# A helical minibinder for Syntaxin-71-like

A tyrosine stands out from the helical surface of Syntaxin-71-like, a plant protein, beside a long strip of nonpolar side chains bordered by lysines and glutamates. A 64-residue minibinder lays two helices along this strip. All structures and binding effects described here are computed, and none is measured.

Target sequence: MSVIDILTRVDAIYKKYEKYDIEKQKDSNIVGDDAFARLYTAVEFDIEAALQKAETASQEKSRASAMAINVEIRRTKARLLDEVPKLQRLAVKKLKSFSARLESEKVMWWST

Starting binder: MDKEFIEALKILKEILKRIGRTFLEAIDSDDPEEAEEKIEQAIEDFKEMTEAIDKLKKINEEEQ

Predicted structure:
Amino acid sequence: MSVIDILTRVDAIYKKYEKYDIEKQKDSNIVGDDAFARLYTAVEFDIEAALQKAETASQEKSRASAMAINVEIRRTKARLLDEVPKLQRLAVKKLKSFSARLESEKVMWWST
Amino acid sequence: MDKEFIEALKILKEILKRIGRTFLEAIDSDDPEEAEEKIEQAIEDFKEMTEAIDKLKKINEEEQ
């Protein structure tokens, strides 16, 4: 399951409950924001690449080839360490936006 | 790559998969209260993600 599929589904939930939105208070980050999905996909790719390169390096018999793979691993590791904190911030933002939307929908659900 | 770093990456990968699955389950729910319960579960997974990220940073600092 890709993160893009997840965010498309989250938009479906938002649309399902949209008609109960009573108040709009600068909620610009709730709908149509793909930044989390793009970074999630990049992080997932980099994690898989790092794991694959590590496996390849452990099997490599040539010292020169193993050293070349380890250079690639270090570059991927550096990229992950930059990307992962950014992903965390976007994930928290996405979660807060979704939780706030659901809370608003629950209030409308019980109103007369 | 350090075995410890590899293990932390595997843990982070599993946490991300759980977060994605929990969001999918919330999407498929017809009940806002059920969806909120699944999001509260995702909040716990985000705490685990924070810990995993901090571990990756510590492992990288120890290698320097």
């Amino acid at each position: 399951m890709s993160v893009i599929d997840i965010l498309t589904r989250v938009d479906a939930i938002y649309k399902k409950y949209e008609k109960y939105d009573i108040e709009k208070q600068k909620d610009s980050n709730i709908v149509g924001d793909d930044a989390f999905a793009r970074l999630y996909t990049a992080v997932e790719f980099d994690i898989e690449a790092a794991l694959q390169k590590a496996e390849t390096a452990s099997q490599e018999k040539s010292r020169a080839s193993a050293m070349a793979i380890n250079v690639e691993i270090r570059r991927t590791k550096a990229r992950l360490l930059d990307e992962v904190p950014k992903l965390q911030r976007l994930a928290v933002k996405k979660l807060k936006s979704f939780s706030a939307r659901l809370e608003s929908e629950k209030v409308m659900w019980w109103s007369t | 790559m350090d075995k410890e770093f590899i293990e932390a990456l595997k843990i982070l990968k599993e946490i991300l998969k759980r977060i994605g699955r929990t969001f999918l389950e919330a999407i498929d729910s017809d009940d806002p209260e059920e969806a909120e319960e699944k999001i509260e579960q995702a909040i716990e997974d985000f705490k685990e993600m924070t810990e995993a990220i901090d571990k990756l940073k510590k492992i990288n600092e120890e290698e320097q």

Each trial mutates the incumbent, the best design so far, and is judged against it. Mutated residues always belong to the binder.

## Helix 1 and the strip around target Ile47

Trial 1 is Leu12Lys + Ala35Arg. Leu12 rests against the target's Ile47 and Val84, and Ala35 against its Leu102. The predicted effect is strongly negative, and the binder can no longer be placed reliably. Both mutations put a charge against nonpolar surface, probably giving up water without finding a partner.

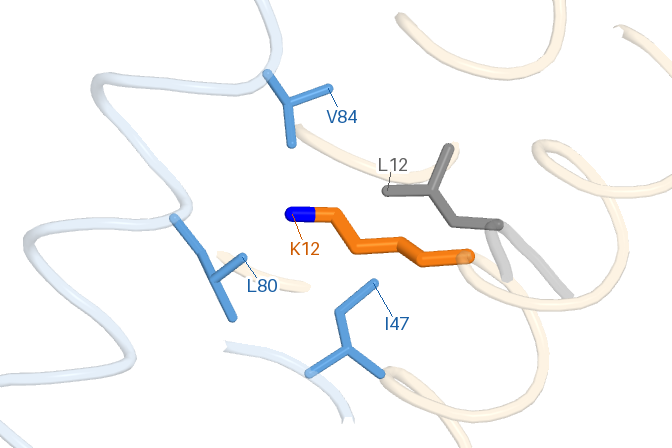
Leu12Lys near target Ile47, Leu80 and Val84, with the old side chain gray, the new one orange and target residues blue. The close-ups each come from a single predicted structure, whose polar contacts are dashed; the description keeps to bonds found in a majority of the models.

In trial 2, Lys13Leu + Phe23Ile, the original lysine lies along target Ile47 and forms a salt bridge with Glu48, while the phenylalanine meets target Leu95. The variant scores below the incumbent, with no dependable binding geometry. Leucine cannot pair with a glutamate, a plausible cost, although the change at 23 may contribute.

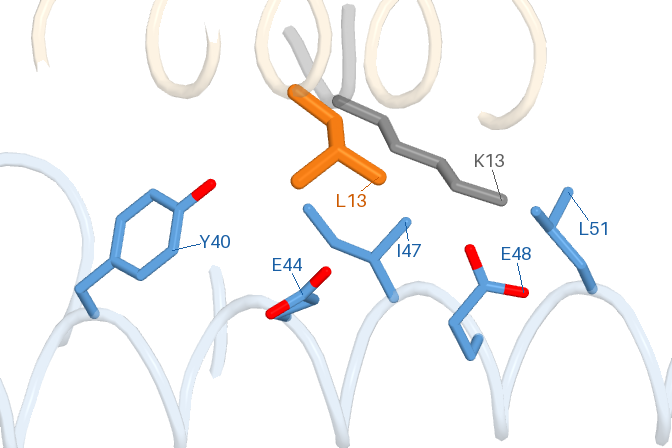
Lys13Leu with target Ile47, Glu48 and Leu51.

Trial 3, Phe5Arg + Gly20Ile, replaces a ring lying against target Lys77 and a glycine with no steady partner. The design falls far below the incumbent, its placement uncertain. Arginine may repel Lys77, and isoleucine may need more room than glycine leaves.

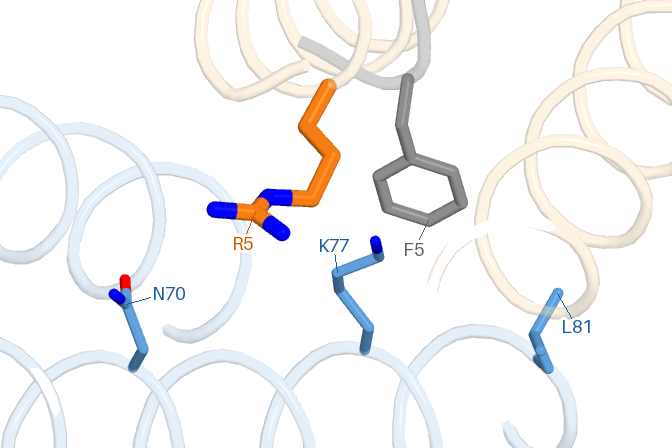
Phe5Arg beside target Asn70, Lys77 and Leu81.

Trial 4 combines Leu9Asn + Gly20Phe + Ile43Leu + Glu63Gln. Leu9 nestles among the target's Ile47, Leu51 and Leu80, Gly20 has no partner, Ile43 grazes target Leu95, and Glu63 pairs with target Lys77. The predicted effect is large and negative. No reliable complex emerges, and the suspects include a polar amide in a greasy patch, bulk at 20 and a lost charge pair.

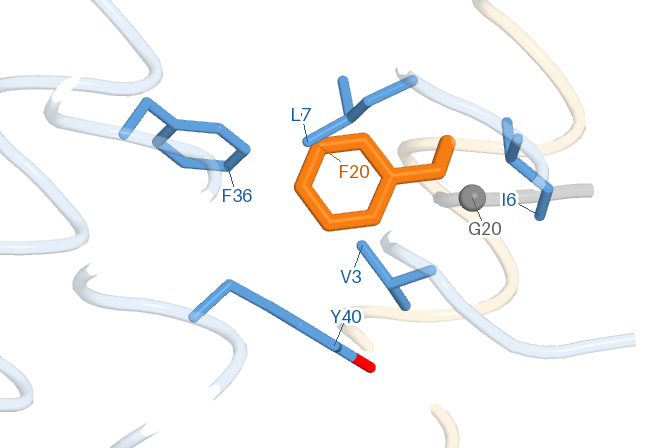
Gly20Phe with target Phe36 and Tyr40.

## Helix 2 and the target's lysines

Trial 5 is Glu33Arg + Asn60Arg. Glu33 has no lasting target contact, whereas Asn60 lies against the target's Lys77 and Leu81. This variant scores below the incumbent and lacks a trustworthy pose. Helix 2 runs between target Lys106 and Lys77, so added positive charge may be unwelcome at either end.

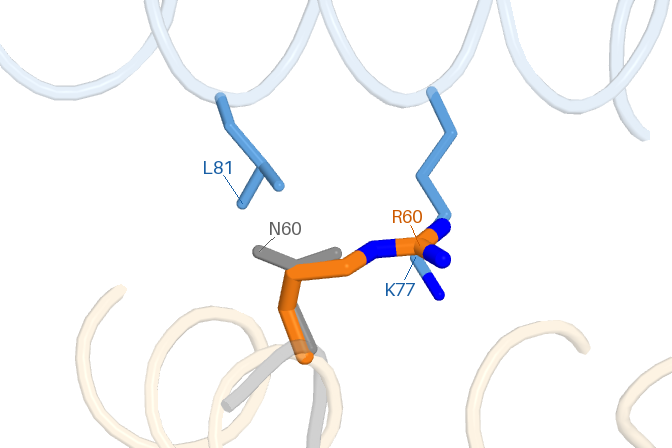
Asn60Arg, overlaid on the earlier pose, near target Lys77 and Leu81.

Trial 6 makes Lys17Arg + Glu36Lys + Met49Leu + Ile53Asn. Lys17 brushes target Tyr40, and Glu36 bridges to target Lys106. Met49 and Ile53 both lean on target Gln88, with Ile53 also covering Val84. The predicted effect is negative, and the binding mode is unresolved. Reversing the charge opposite Lys106 and making position 53 polar are both likely costs.

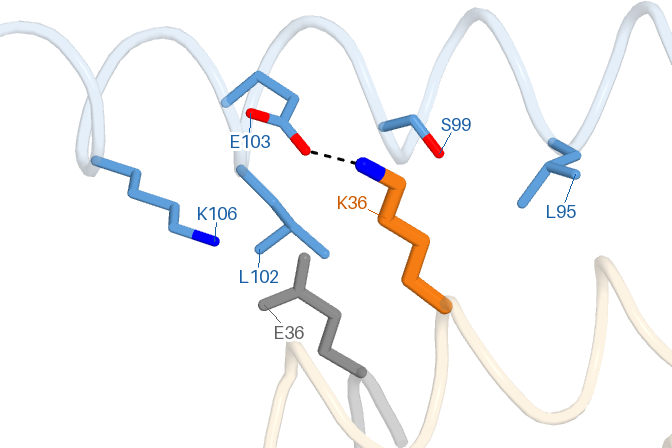
Glu36Lys facing target Leu102, Glu103 and Lys106.

## The middle of the site, around target Tyr40

Trial 7 is Leu16Phe + Phe46Ile. Leu16 contacts the target's Tyr40 and Leu87 and makes a backbone hydrogen bond to Tyr40; Phe46 covers the target's Ala91, Val92 and Leu95. The variant scores about level with the incumbent, which stays. Phe16 keeps both neighbors without the hydrogen bond, and Ile46 meets target Ile13 and Val92. Both positions seem to accept other nonpolar shapes, unless a gain masks a loss.

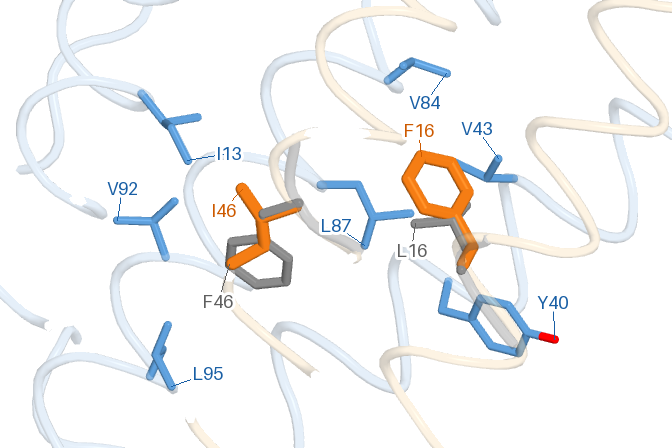
Phe46Ile and Leu16Phe among target Ile13, Tyr40, Leu87 and Val92.

In trial 8, Gly20Ala + Phe23Pro alters the partnerless glycine and the ring against target Leu95. The predicted effect is neutral, and neither mutation is kept. Ala20 reaches target Tyr40, while Pro23 only skims target Phe98. A methyl group evidently fits at 20. The contacts do not explain why proline, normally disruptive in a helix, is tolerated.

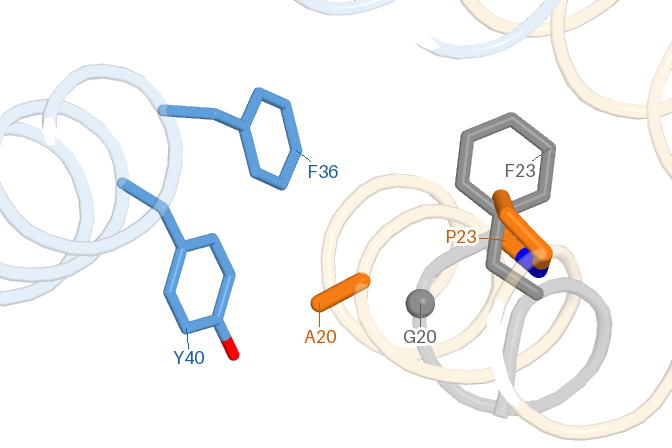
Phe23Pro and Gly20Ala near target Phe36 and Tyr40.

## The flanks, from target Ala54 to Lys106

Trial 9 is Ile6Tyr + Lys10Glu + Glu36Asp + Ile43Leu. On the target, Ile6 touches Ala54, Lys10 lies over Leu51, Glu36 pairs with Lys106, and Ile43 just reaches Leu95. The result scores below the incumbent, without a settled pose. Tyrosine may fit poorly against Ala54, and aspartate may be too short for the salt bridge.

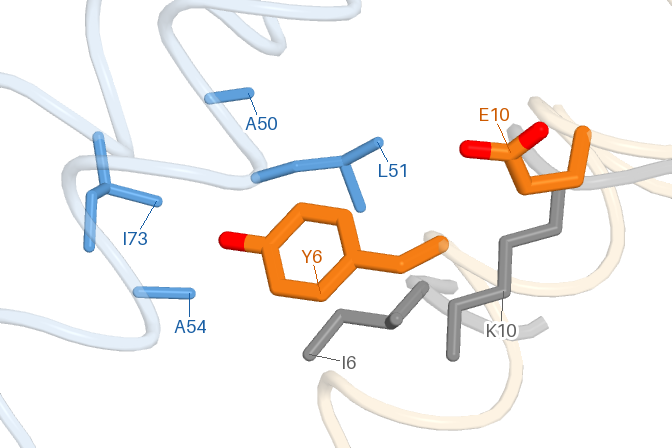
Ile6Tyr and Lys10Glu opposite target Ala50, Leu51 and Ala54.

Trial 10, Lys13Glu + Leu16Phe, changes the partner of target Glu48 and the leucine between target Tyr40 and Leu87. The predicted effect is negative, and the complex is uncertain. Since Phe16 is tolerated in trial 7, suspicion falls on Glu13, which would confront Glu48 with a like charge.

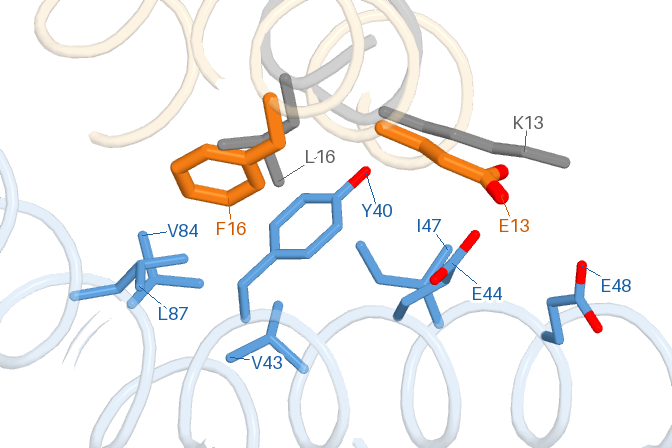
Leu16Phe and Lys13Glu with target Tyr40, Glu44, Glu48 and Leu87.

Trial 11 brings Met1Leu + Gly20Met + Phe23Met + Asn60Trp. Met1 contacts the target's Ala54 and Ile73, Gly20 is free, Phe23 meets target Leu95, and Asn60 adjoins target Lys77 and Leu81. The design scores below the incumbent and cannot be docked with confidence. Crowding at 20 or 60 would agree with the earlier large substitutions there, though none is tested alone.

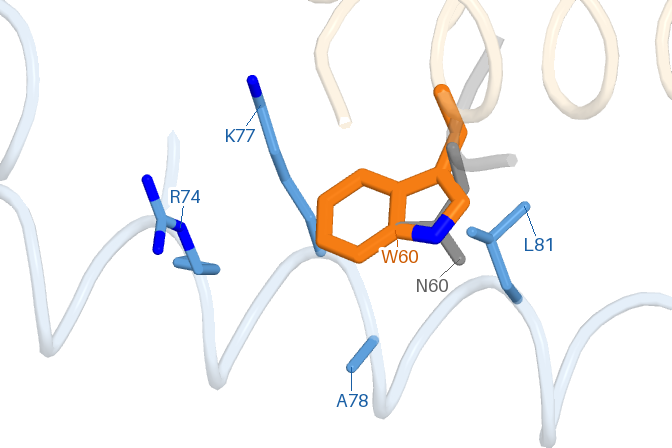
Asn60Trp beside target Arg74, Lys77 and Leu81.

Trial 12 is Phe5Arg + Ile6Pro + Glu36Tyr + Leu56Ile. The old residues, in order, lie against target Lys77, touch Ala54, pair with Lys106 and graze Leu81. Here the predicted effect is negative, with no firm placement. Arginine again faces a lysine, proline may distort the start of helix 1, and tyrosine cannot form the salt bridge.

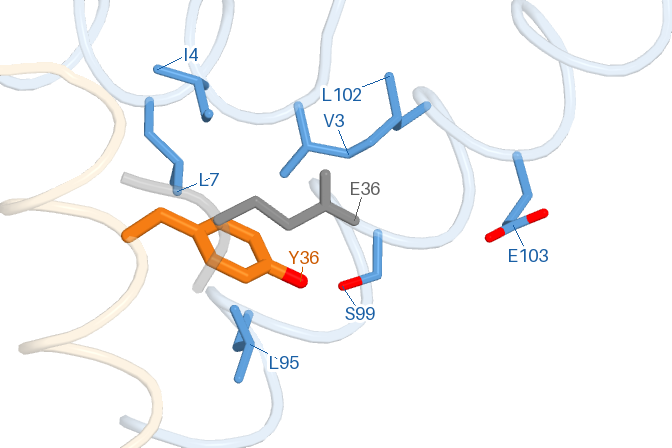
Glu36Tyr near target Leu95, Ser99 and Leu102.

Trial 13 combines Ile6His + Lys10Arg + Lys13His + Asp30Ser. The helix 1 residues face target Ala54, Leu51 and the Ile47–Glu48 pair, respectively, while Asp30 sits in a loop without a steady partner. The variant scores below the incumbent, and its pose is doubtful. Histidine, short and mostly uncharged, is probably a poor substitute for lysine opposite Glu48.

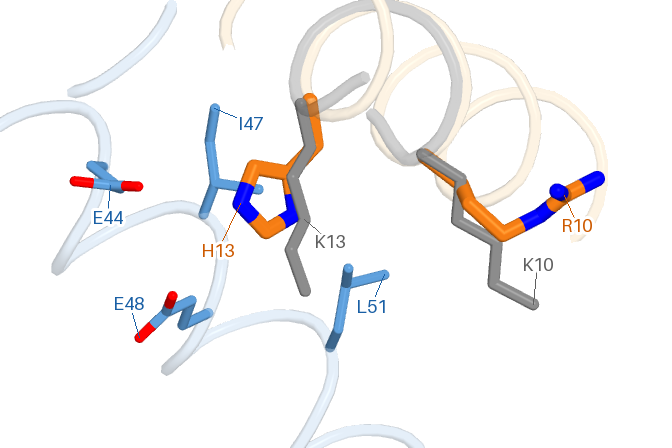
Lys13His and Lys10Arg with target Ile47, Glu48 and Leu51.

In trial 14, Phe5His + Glu33Asp, the phenylalanine starts against target Lys77 and the glutamate has no stable contact. The predicted effect is essentially nil, so the incumbent remains. His5 barely reaches Lys77, but Asp33 gains a salt bridge with target Lys106. These may offset each other amid small packing changes elsewhere; a new salt bridge does not guarantee a better design.

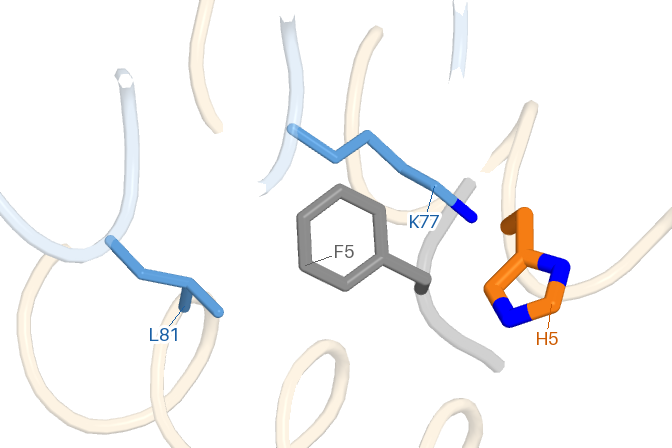
Phe5His next to target Lys77 and Leu81.

## The target helix from Val84 to Trp109

Trial 15 is Pro32Phe + Phe46Leu. Pro32 makes only glancing contact with target Lys106, and Phe46 spans target Ala91, Val92 and Leu95. The predicted effect is strongly positive, and the variant becomes the incumbent. Phe32 lies across the target's Leu102, Glu105 and Lys106, while Leu46 retains Ala91 and Val92. The binder shifts, bringing its Ala42 onto target Leu95, Met49 onto Leu87 and Ile53 onto Pro85. The new ring probably extends the buried surface, and the smaller leucine may let helix 2 settle closer; their shares cannot be separated.

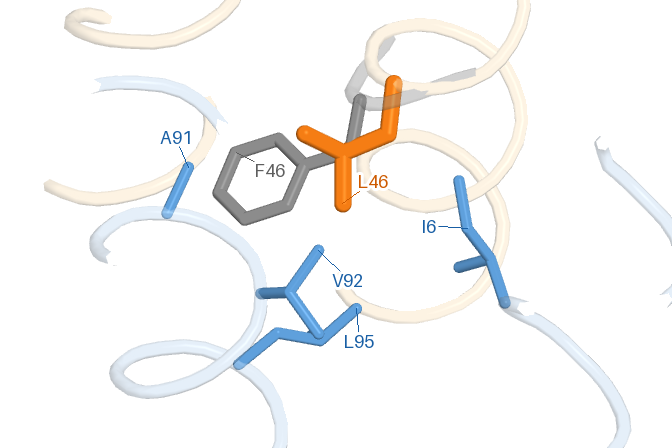
Phe46Leu with target Ala91, Val92 and Leu95.

Trial 16 applies Leu9Met + Leu12Tyr + Leu46Phe + Thr50Trp. Leu9 and Leu12 cover the target's Ile47, Leu51, Leu80 and Val84, Leu46 meets its Ala91 and Val92, and Thr50 hydrogen-bonds to its Gln88. The design scores far below the new incumbent, with no credible pose. Several larger side chains probably overfill a close-fitting interface.

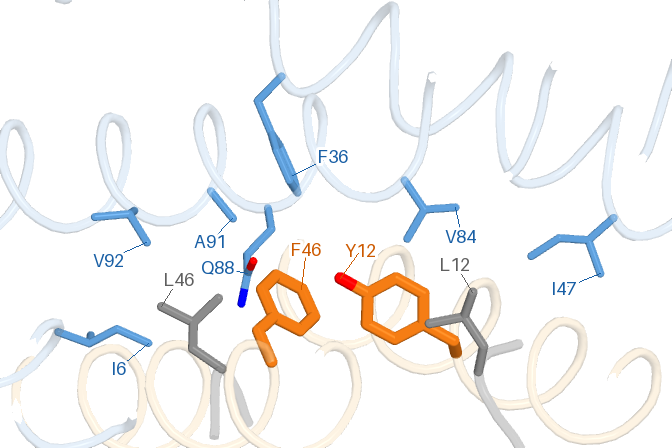
Leu46Phe and Leu12Tyr, overlaid on the earlier pose, near target Ile47, Val84, Ala91 and Val92.

Trial 17 is Ile19Val + Ile27Leu + Ile53Val + Leu56Gln. Ile53 sits on the target's Val84, Pro85 and Gln88. The others make light target contacts: Ile19 with Phe36, Ile27 with Lys94 and Phe98, and Leu56 with Leu81. The predicted effect is sharply negative. In a shifted pose, Val19 stays marginal, Leu27 loses touch, Val53 moves to target Leu81 and Val84, and Gln56 meets target Lys77. Binder Leu9 and Leu16 lose target Leu80 and Leu87, suggesting a loosened core that new polar contacts elsewhere cannot repay.

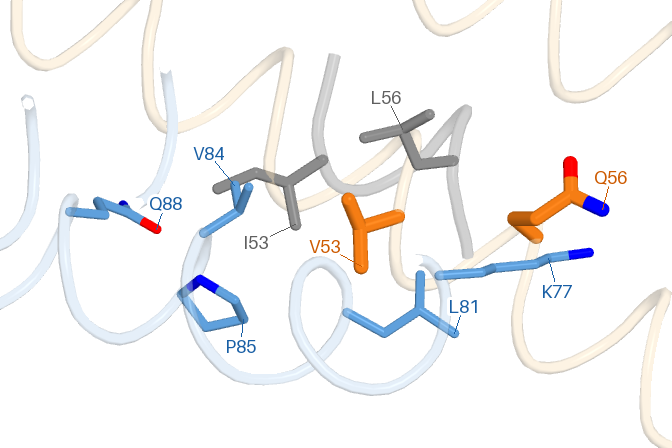
Ile53Val and Leu56Gln along target Lys77, Leu81, Val84 and Gln88.

Trial 18 makes Lys10Ile + Ile19Ala + Leu46Phe + Thr50Ile. Beforehand, these residues respectively cover target Leu51, brush Phe36, meet Ala91 and Val92, and hydrogen-bond to Gln88. The variant scores far below the incumbent. Ile10 keeps Leu51 and Ala19 has no partner. Phe46 reaches the target's Phe36, Ala91, Lys94 and Leu95, while Ile50 touches Gln88 and Val92 without the hydrogen bond. The pose shifts, and binder Ile6, Leu12 and Leu16 lose target Ala54, Val84 and Leu87. Bulk on helix 2 may be prying helix 1 out of place.

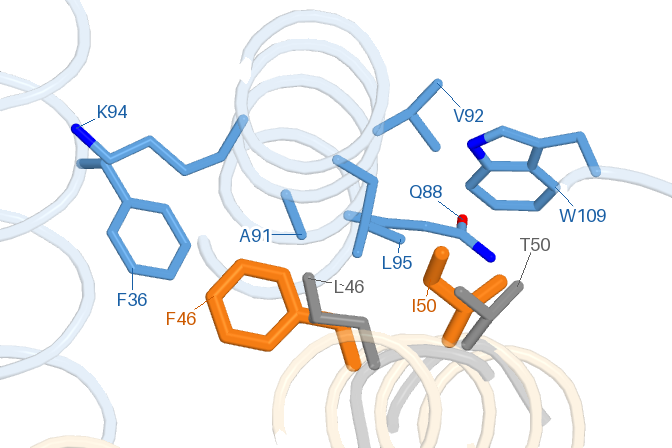
Leu46Phe and Thr50Ile among target Phe36, Gln88, Val92 and Leu95.

Trial 19 is Lys10Asn + Lys17Arg + Ala26Ile + Thr50Ser. Lys10 lies over target Leu51, Lys17 skims Tyr40, Ala26 touches Phe98, and Thr50 hydrogen-bonds to Gln88. The predicted effect is positive, and these mutations are kept. Asn10 retains Leu51, Arg17 lightly touches target Tyr40 and Glu44, and Ser50 merely grazes Gln88. Ile26 rests on target Phe98, now joined by binder Phe23. Better coverage of that ring may outweigh the lost hydrogen bond and minor losses along helix 1, but no mutation is isolated.

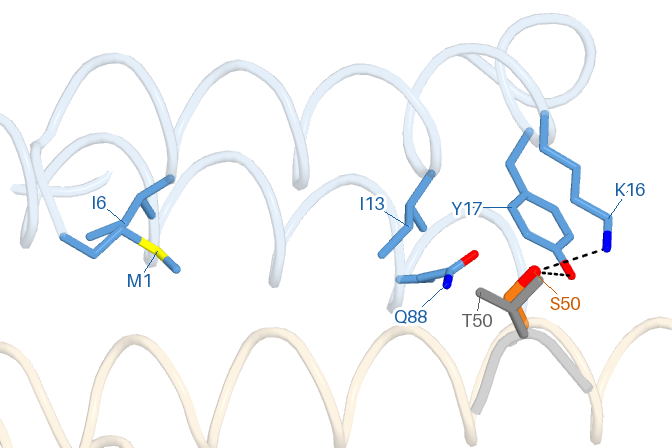
Thr50Ser with target Gln88, Ile13 and Tyr17.

## What the target wants from a binder

The best design comes from trial 19 and carries Lys10Asn + Lys17Arg + Ala26Ile + Pro32Phe + Phe46Leu + Thr50Ser. It scores far above the start, with a confidently predicted interface.

Final binder: MDKEFIEALNILKEILRRIGRTFLEIIDSDDFEEAEEKIEQAIEDLKEMSEAIDKLKKINEEEQ

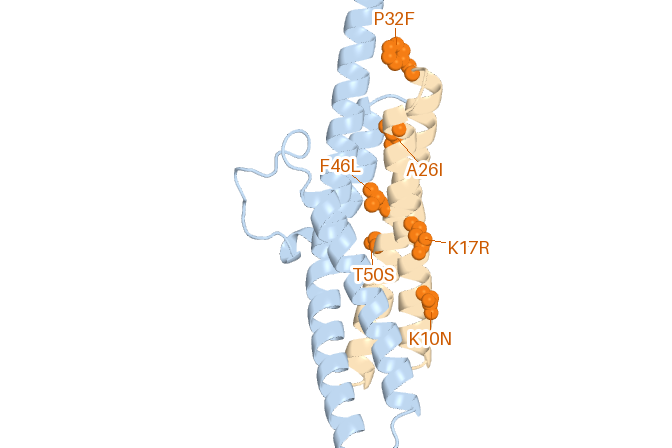
The final complex, with the target pale blue, the binder pale orange and side chains that differ from the start as orange spheres.

Although mutations are always tested in groups, the predictions favor a consistent pattern. Medium aliphatic residues line the center: binder Leu9, Leu12 and Leu16 against target Leu51, Ile47, Val84 and Leu87, and binder Leu46, Met49 and Ile53 along the target helix from Val84 to Val92. Binder Leu16 also hydrogen-bonds through its backbone to target Tyr40.

Rings and isoleucines suit the far end. Binder Phe23, Ile26, Ile27 and Ile39 gather around target Phe98, and binder Phe32 covers the patch from target Leu102 to Trp109. At the edges, the predictions favor complementary charges: binder Lys13 for target Glu48, Glu36 for Lys106, and Glu63 for Lys77.

They disfavor charged or polar replacements in the nonpolar center, positive charge facing the target's lysines, and anything larger than alanine at binder position 20. Once Phe32 is present, they favor leucine at 46 with serine or threonine at 50 over bulkier pairs.